Substitutions in a minibinder against cytidine deaminase

A proline at the start of a helix marks the site considered here on cytidine deaminase from Actinomycetes. Its ring belongs to a nonpolar patch of alanine, valine and leucine side chains, bordered by several acidic residues.

Target sequence: MTARTVEDPSAGCPDPAVRALVAAAFTAISSRYVLARHQIAAAVLDADGGMHLGLHLDAMVGRASVCAEAGALSAARLATGAELVAVAAVRYPKATEEATARVVPPCGLCRELLLDHAPGLRAVVHDETQLVLTPLSGLLPHKYVGTKWPAVLTRS

Starting minibinder, 66 residues: GPPPEDSPEFRRAFEAAADRVEEVLRARPGMSIMAAMVMSGLVSDRNAALTDRVRARLRERYPDRQ

This is the structural model for those sequences.
């Protein structure tokens, strides 16, 4: 089988922050894609301009899988104390799919985790045909808040 | 469509947007220009010419930030 060229979804995007986030995530997943192991990479931009990457980890037991965004959040929290301002995730296509990588919104689990740690974070999503940054809080409007944690822990 | 770059409408939008981003930069020492543009909401205007002009002015005024 001959290698194919997969299209970078950041090409032609007019917004520089969206371009940078999506390109970083695309480059990461392009280099690390492995069928049934790594399908998605994510990038988190911090307030100092740092870019932090995460890689989806599939697992034999599905509940043990790790979202790329969770990996990026963990990497960012280890690397910097700066505020985290934006996130993007890119899914690489399987060999049997069209050769187009796609920006994907955070899954529901990652919306919960990201908002618990970065309530002001924005995510790159599609608005019709365009990529836009939108407050993540708008993607989880009636977020479950239990009594497990003191309120101060959910404000970072 | 968006107003021409040499129009008074564009100039007013550009100055307003640049002021918003600069306010964020001044309030947050060390913040990058890109992060400040995200925080100010500039990307939601969907005007690449406006965004590019604002970034260029701020890179000129704050050469140590990216």
């Amino acid at each position: 089988m001959t290698a194919r060229t997969v299209e970078d979804p950041s090409a032609g995007c007019p917004d520089p922050a969206v371009r940078a986030l999506v390109a970083a995530a695309f480059t990461a997943i392009s280099s690390r894609y492995v069928l049934a192991r790594h399908q998605i990479a994510a990038a988190v931009l911090d307030a100092d301009g740092g870019m932090h990457l995460g890689l989806h980890l599939d697992a034999m037991v599905g509940r043990a899988s790790v979202c790329a965004e969770a990996g990026a959040l963990s990497a960012a929290r280890l690397a910097t104390g700066a505020e985290l301002v934006a996130v993007a995730a890119v899914r690489y296509p399987k060999a049997t799919e069209e050769a187009t990588a796609r920006v994907v919104p955070p899954c529901g689990l990652c919306r919960e985790l990201l908002l618990d740690h970065a309530p002001g974070l924005r995510a790159v999503v599609h608005d019709e045909t365009q990529l836009v940054l939108t407050p993540l809080s708008g993607l989880l409007p009636h977020k479950y808040v239990g009594t497990k944690w003191p309120a101060v822990l959910t404000r970072s | 469509g968006p107003p021409p770059e040499d129009s008074p409408e564009f100039r007013r939008a550009f100055e307003a947007a640049a002021d918003r981003v600069e306010e964020v930069l001044r309030a947050r020492p060390g913040m990058s220009i890109m992060a400040a543009m995200v925080m100010s909401g500039l990307v939601s205007d969907r005007n690449a010419a406006l965004t590019d002009r604002v970034r260029a002015r701020l890179r000129e005024r704050y050469p140590d930030r990216q």

Every structure and outcome below reflects how a computer model sees the interface, and none comes from an experiment.

In the starting complex, the binder's second helix lays Met34, Ala35, Val38 and Met39 against a target surface that includes that proline, Pro16, along with Ala17, Ala47, Val85 and Leu133. Binder Arg28 and Arg46 form salt bridges with target Glu83 and Asp127, respectively. Each design is made from the best one so far, the incumbent, and compared with it. Residues belong to the binder unless identified as the target's.

Design 1. S32E comes out behind the starting design in the prediction. Ser32 lies in the loop before the second helix, where its backbone hydrogen-bonds to the backbone of target Ala47. With glutamate there, the binder cannot be placed reliably. One plausible reason is that a longer, negatively charged side chain sits poorly beside target Asp48.

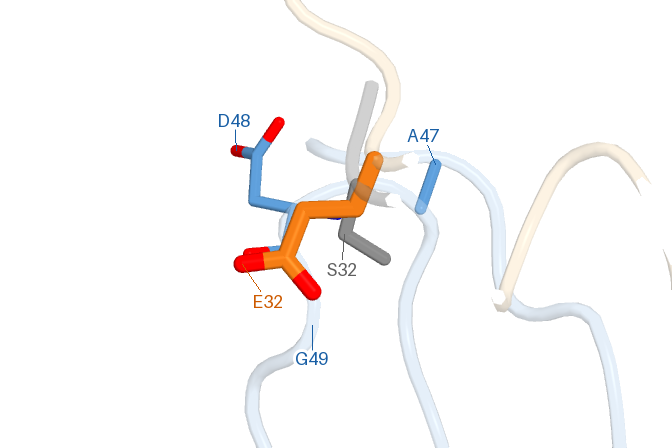
S32E beside target Ala47, Asp48 and Gly49, with the old side chain in gray, the new one in orange and target residues in blue. The close-ups each come from a single predicted structure, whose polar contacts are dashed; the description keeps to bonds found in a majority of the models.

Design 2. V43F leaves predicted binding about the same, and the starting design remains the incumbent. Val43, in the loop after the second helix, rests against target Asp15 and Leu133. The larger phenylalanine also reaches target Pro16 and Ala17, but Met39 loses its contact with target Val85. The two changes may offset each other.

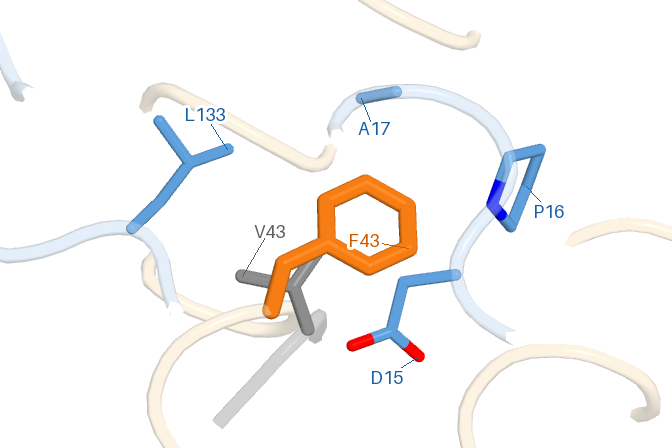
V43F with target Asp15, Pro16, Ala17 and Leu133.

Design 3. With S32F, predicted binding is weaker, so serine stays. The backbone hydrogen bond to target Ala47 can no longer be assessed, because the binder's placement becomes uncertain. Phenylalanine carries no charge yet fares like glutamate, which suggests that size matters at this loop position.

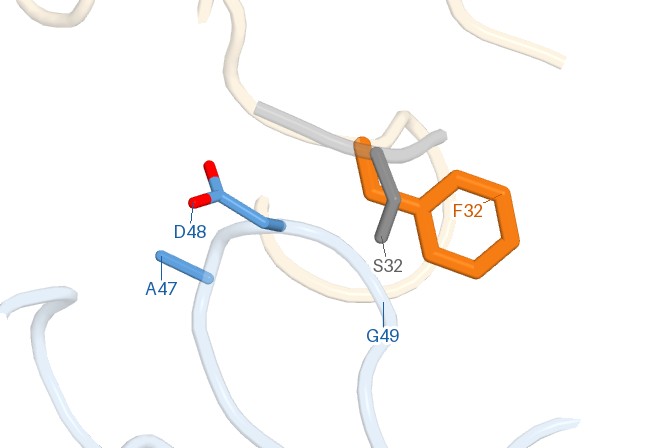
S32F next to target Ala47, Asp48 and Gly49.

Design 4. V43F/D45G is superior by the score and becomes the incumbent. Phe43 again covers target Asp15, Pro16, Ala17 and Leu133, and now shares a backbone hydrogen bond with that leucine. Loop residue Asp45 has no steady partner, while its glycine replacement grazes target Asp15, Gln130 and Val132. Met34, Met39 and Ala48 lose contact with target Ala20, Val85 and Pro14, respectively. Since V43F alone is neutral, D45G appears to make the difference, by itself or together with the ring. Glycine may let the loop bend more freely, and it removes a negative charge near an acidic surface.

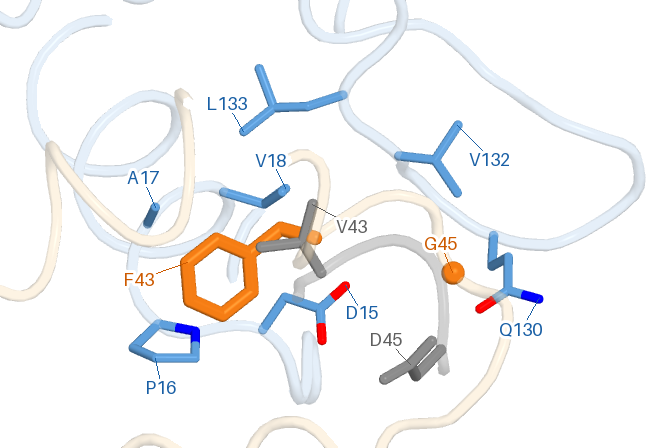
V43F/D45G among target Asp15, Pro16, Ala17, Gln130, Val132 and Leu133.

Design 5. G41L/F43Y brings a large predicted loss and is discarded. In the incumbent, Gly41 brushes target Arg122 and Phe43 spans the nonpolar patch, but the variant yields no dependable complex. Leucine might crowd the loop, or the tyrosine hydroxyl might be costly to bury. This pairing cannot separate the two.

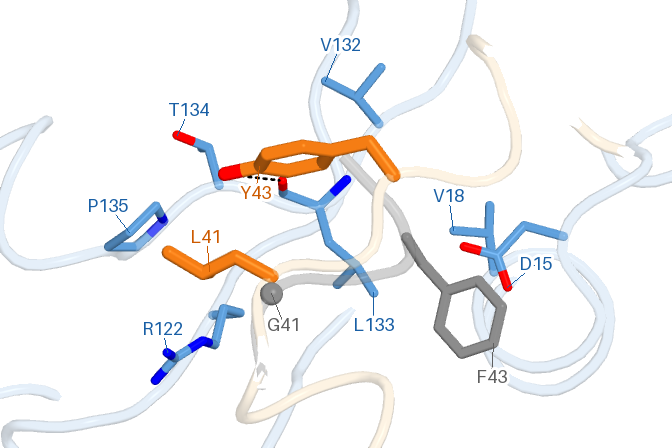
G41L/F43Y near target Asp15, Val18, Arg122 and Leu133.

Design 6. For S32T the predicted effect is positive, and threonine is carried forward. It keeps serine's backbone hydrogen bond to target Ala47 and adds packing against target Asp48. Threonine is just a methyl group larger than serine, so it probably offers extra surface without the bulk of glutamate or phenylalanine.

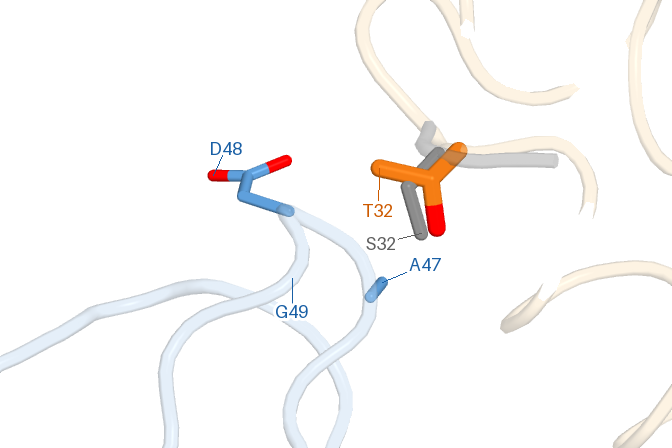
S32T alongside target Ala47, Asp48 and Gly49.

Design 7. G30R/M34A comes out far behind the incumbent in the prediction. Where loop residue Gly30 only skims target Ala47 and Asp48, arginine lies against the aspartate and forms a salt bridge. Ala34, however, loses methionine's contacts with target Pro16 and Ala17, and the backbone bond between Phe43 and target Leu133 disappears. A likely reading is that the new charge pair cannot repay the lost nonpolar packing, although neither substitution is tested alone.

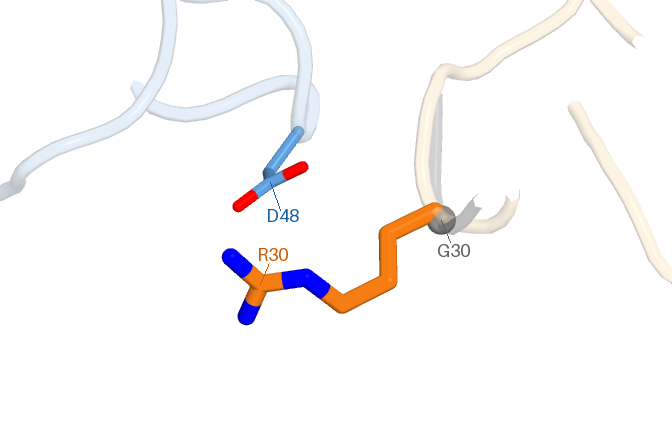
G30R beside target Asp48.

Design 8. R28Y makes predicted binding much weaker. Arg28 reaches from its loop to form a salt bridge with target Glu83, and with tyrosine the binder has no trustworthy position on the target. A neutral ring cannot replace that charge pairing, which suggests that the bridge helps anchor the binder. Arginine stays.

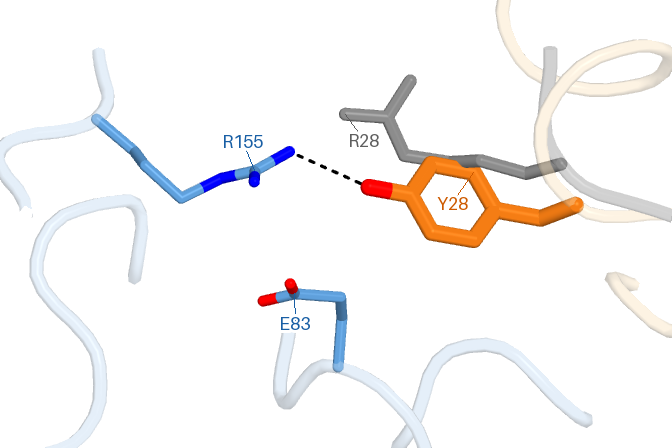
R28Y with target Glu83 and Arg155.

Design 9. R28L/G30R is far inferior by the score. Leucine removes the charge that pairs with target Glu83, while arginine replaces a glycine lying lightly against target Ala47 and Asp48. The resulting complex is too uncertain to interpret, but an arginine two positions along evidently does not stand in for Arg28 here.

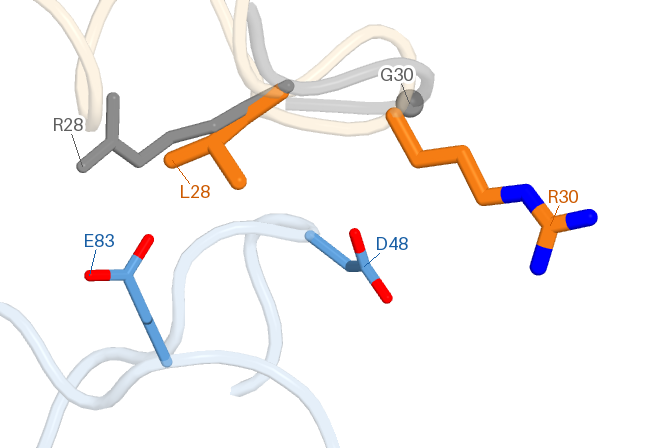
R28L/G30R overlaid on the earlier design's pose, with target Asp48 and Glu83.

Design 10. S44D gives a predicted gain and joins the incumbent. Serine and aspartate at this loop position both make only glancing contact with target Val132 and Leu133, so the contacts do not explain the improvement.

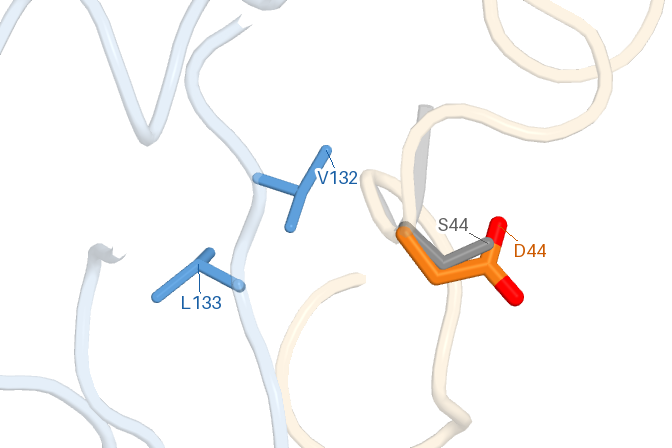
S44D near target Val132 and Leu133.

Design 11. The predicted effect of F43H is strongly negative, and phenylalanine is retained. Histidine hydrogen-bonds to target Arg122 and lies against that residue and target Leu133. It gives up phenylalanine's contacts with target Asp15, Pro16 and Ala17, as well as the backbone bond to the leucine. The polar ring seems to favor a different partner, so a new hydrogen bond need not mean a better interface.

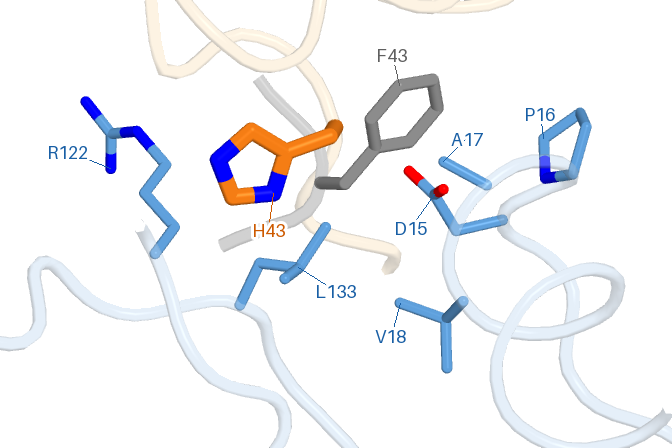
F43H among target Asp15, Pro16, Ala17, Arg122 and Leu133.

Design 12. S40L/T51S is level with the incumbent in the prediction and is not adopted. Neither Ser40 in the second helix nor Thr51 in the third holds a steady target contact in the incumbent. Leu40 just reaches target Arg122 and Ser51 just reaches target Asp15, while Phe43 stops packing against target Leu133. Both substituted positions appear peripheral.

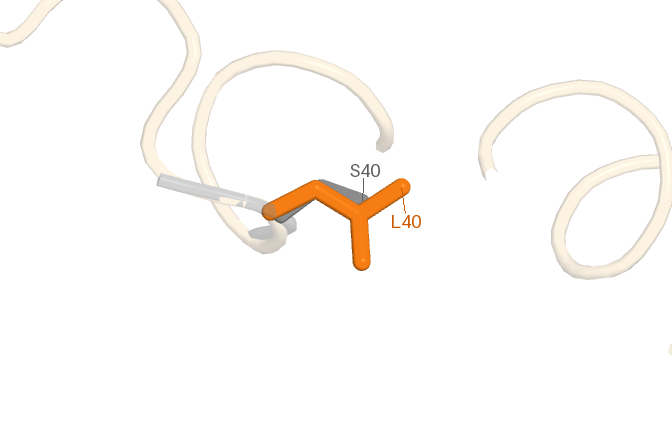
S40L, with no target residue close enough to be drawn.

Design 13. With G41A/F43R, predicted binding is far weaker. No reliable arrangement replaces the one in which Gly41 sits by target Arg122 and Phe43 covers the nonpolar patch. A charged side chain at position 43 plausibly suits that patch poorly, in line with the histidine result, though the loss of glycine's flexibility may also contribute.

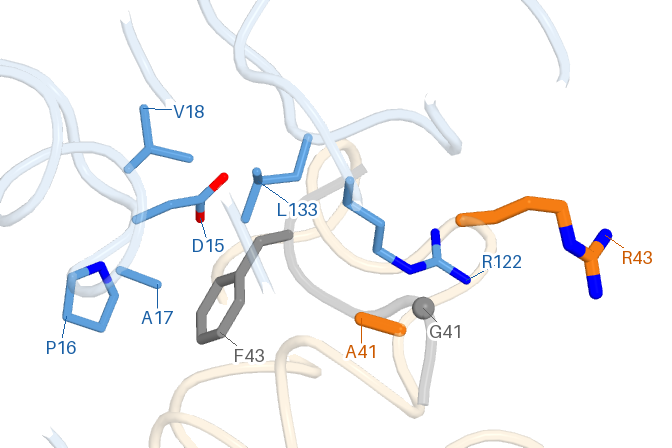
G41A/F43R overlaid on the earlier design's pose, with target Asp15, Pro16, Ala17, Arg122 and Leu133.

Design 14. T32F produces a large predicted loss, so threonine stays. Phenylalanine preserves the backbone bond to target Ala47 and the contact with target Asp48, and even extends to target Gly49. These contacts do not account for the loss, but the result agrees with the earlier signs that this position prefers a small side chain.

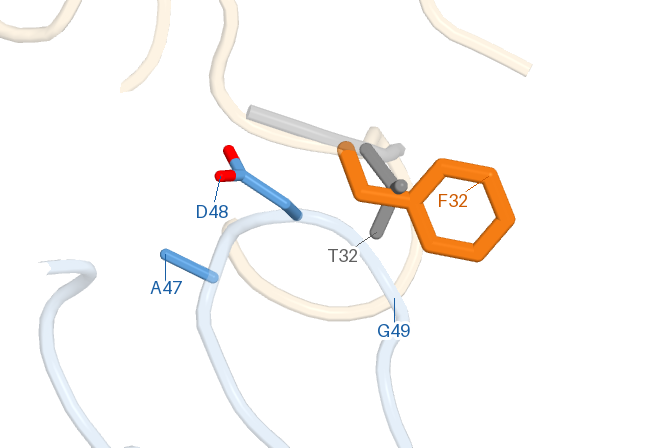
T32F against target Ala47, Asp48 and Gly49.

Design 15. A35V/D44N has little predicted effect, and the incumbent stands. In the second helix, Ala35 touches target Ala47 and Val85, whereas valine keeps only the former, and Met39 picks up the latter. Asn44 grazes target Val132 and Leu133 just as aspartate does. Arg28 loses its salt bridge, and Thr32 its contacts with target Ala47 and Asp48. Why those losses cost so little is unclear from the contacts.

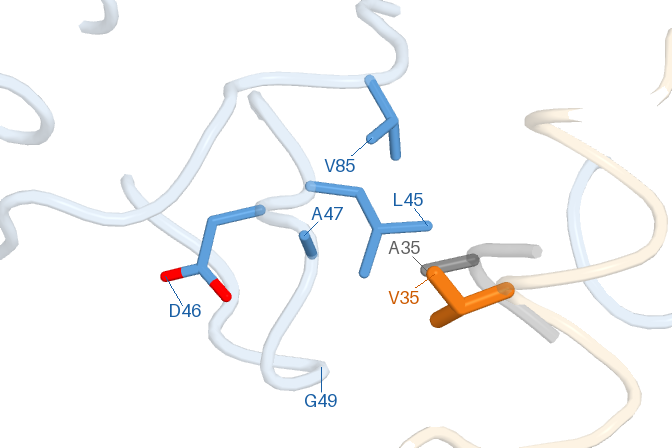
A35V with target Leu45, Asp46, Ala47, Gly49 and Val85.

Design 16. M37G/T51S roughly ties with the incumbent by the score and is set aside. Position 37, in the second helix, has no steady partner as either residue, and Ser51 gains only a light touch on target Asp15 and Pro16. The backbone bond to target Leu133 passes from Phe43 to Asp44, and Phe43 stops packing against target Asp15 and Leu133. Asp44 also gains a backbone hydrogen bond to target Asp15, but the two negative charges come close, which may cancel the benefit.

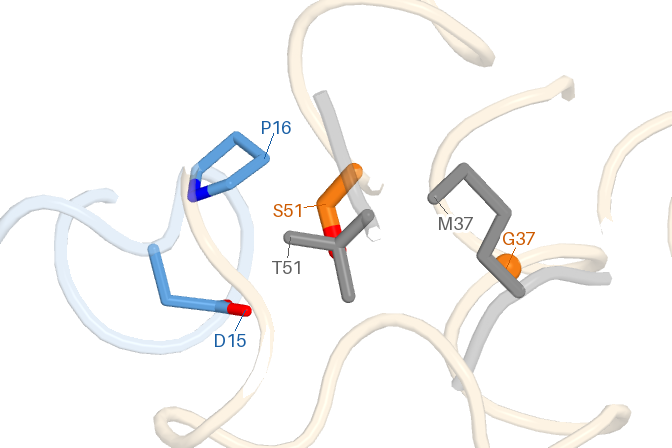
M37G/T51S with target Asp15 and Pro16.

Design 17. M34Y/F43T falls far behind in the prediction. Met34 and Phe43 both cover target Pro16 and Ala17 in the incumbent, and replacing them together leaves the binding geometry unresolved. Tyrosine is bulkier and stiffer than methionine, and threonine is smaller and more polar than phenylalanine, so either could spoil the fit.

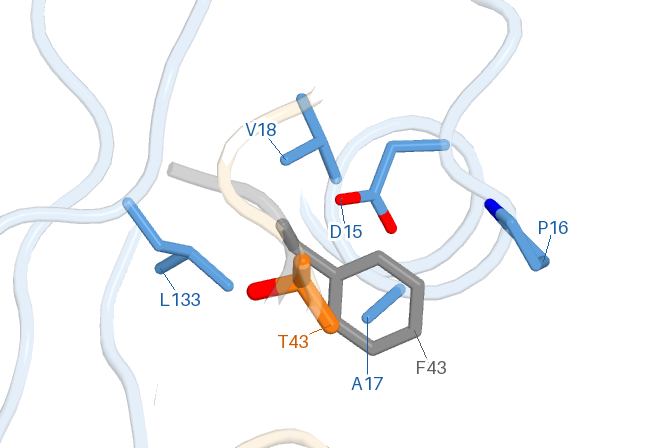
F43T near target Asp15, Pro16, Ala17, Val18 and Leu133.

Design 18. M39R/R55Y is inferior by the score, and neither substitution is kept. Met39, which in the incumbent rests against target Glu83, becomes an arginine that forms a salt bridge with it. In the third helix, Tyr55 lies against target Pro16 as Arg55 does. The contacts reveal no clear cause, though once again an added salt bridge does not guarantee a gain.

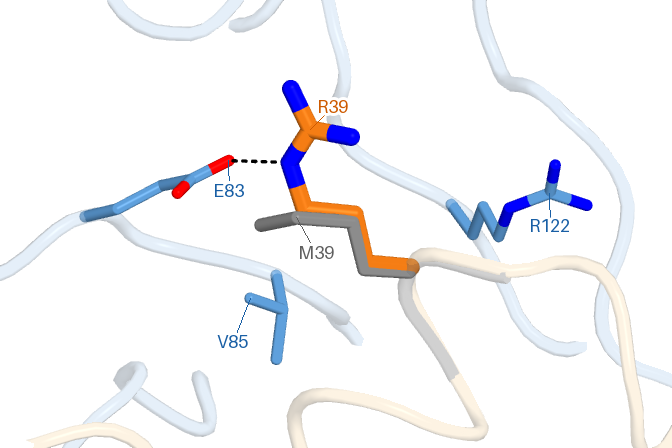
M39R with target Glu83, Val85 and Arg122.

Design 19. L42V/T51S comes out ahead in the prediction and becomes the incumbent. Neither loop position 42 nor helix position 51 steadily touches the target, before or after. Elsewhere, Met34 gains contact with target Leu45, and Asp44 makes backbone hydrogen bonds to target Asp15 and Leu133, while Phe43 loses its bond and packing with target Leu133. The effect is probably indirect, through a shift of the loop. T51S also appears in two neutral pairs, which hints at a role for L42V without isolating it.

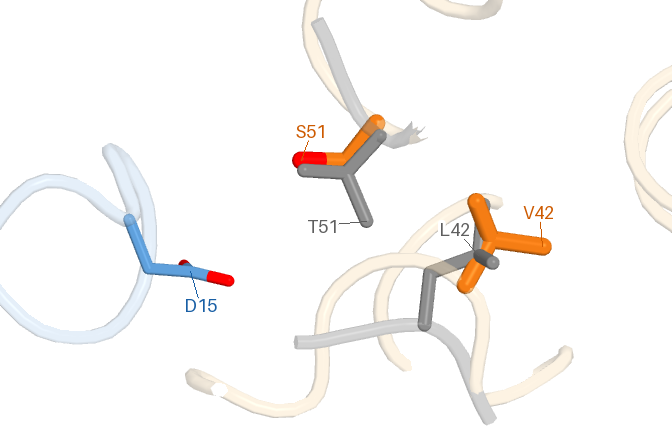
L42V/T51S with target Asp15.

The best design overall is design 19, which carries S32T/L42V/V43F/S44D/D45G/T51S. Its predicted binding is far stronger than that of the starting design, and its interface is modelled with confidence.

Final sequence: GPPPEDSPEFRRAFEAAADRVEEVLRARPGMTIMAAMVMSGVFDGRNAALSDRVRARLRERYPDRQ

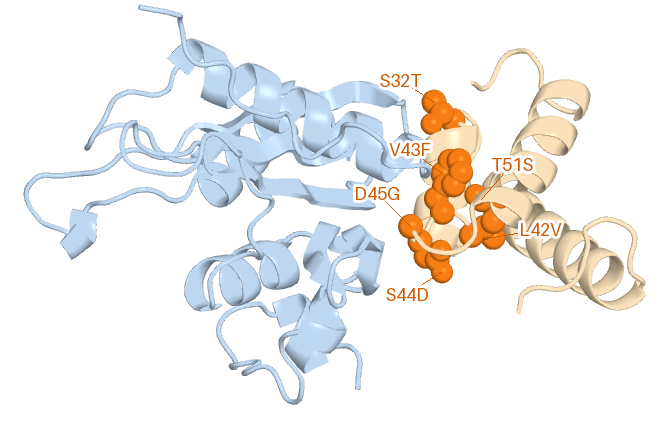
The final complex, with the target in pale blue, the binder in pale orange and the side chains that differ from the start as orange spheres.

For this target, the predictions favor a nonpolar center. Met34 and Phe43 cover target Pro16 and Ala17, while Met31, Ala35 and Val38 spread across target Ala47, Val85 and Leu133. From the third helix, Ala48 and Arg55 meet target Pro14 and Pro16, respectively. Position 43 accepts valine or phenylalanine, whereas every design with a more polar residue there, or with Met34 replaced, shows a large predicted loss, although most of those carry a second substitution.

At the acidic rim, the predictions favor Arg28 opposite target Glu83. Arg46 pairs with target Asp127, though it is never varied. Position 32 does best as a small threonine, with its backbone bonded to target Ala47. The favored loop after the second helix combines Val42, Asp44 and Gly45, the last two making backbone hydrogen bonds that reach target Asp15, Gln130 and Leu133. The changes to avoid, as predicted, are a long or bulky side chain at position 32, a polar one at 43, removal of the positive charge at 28, and new polar contacts made at the expense of packing around target Pro16.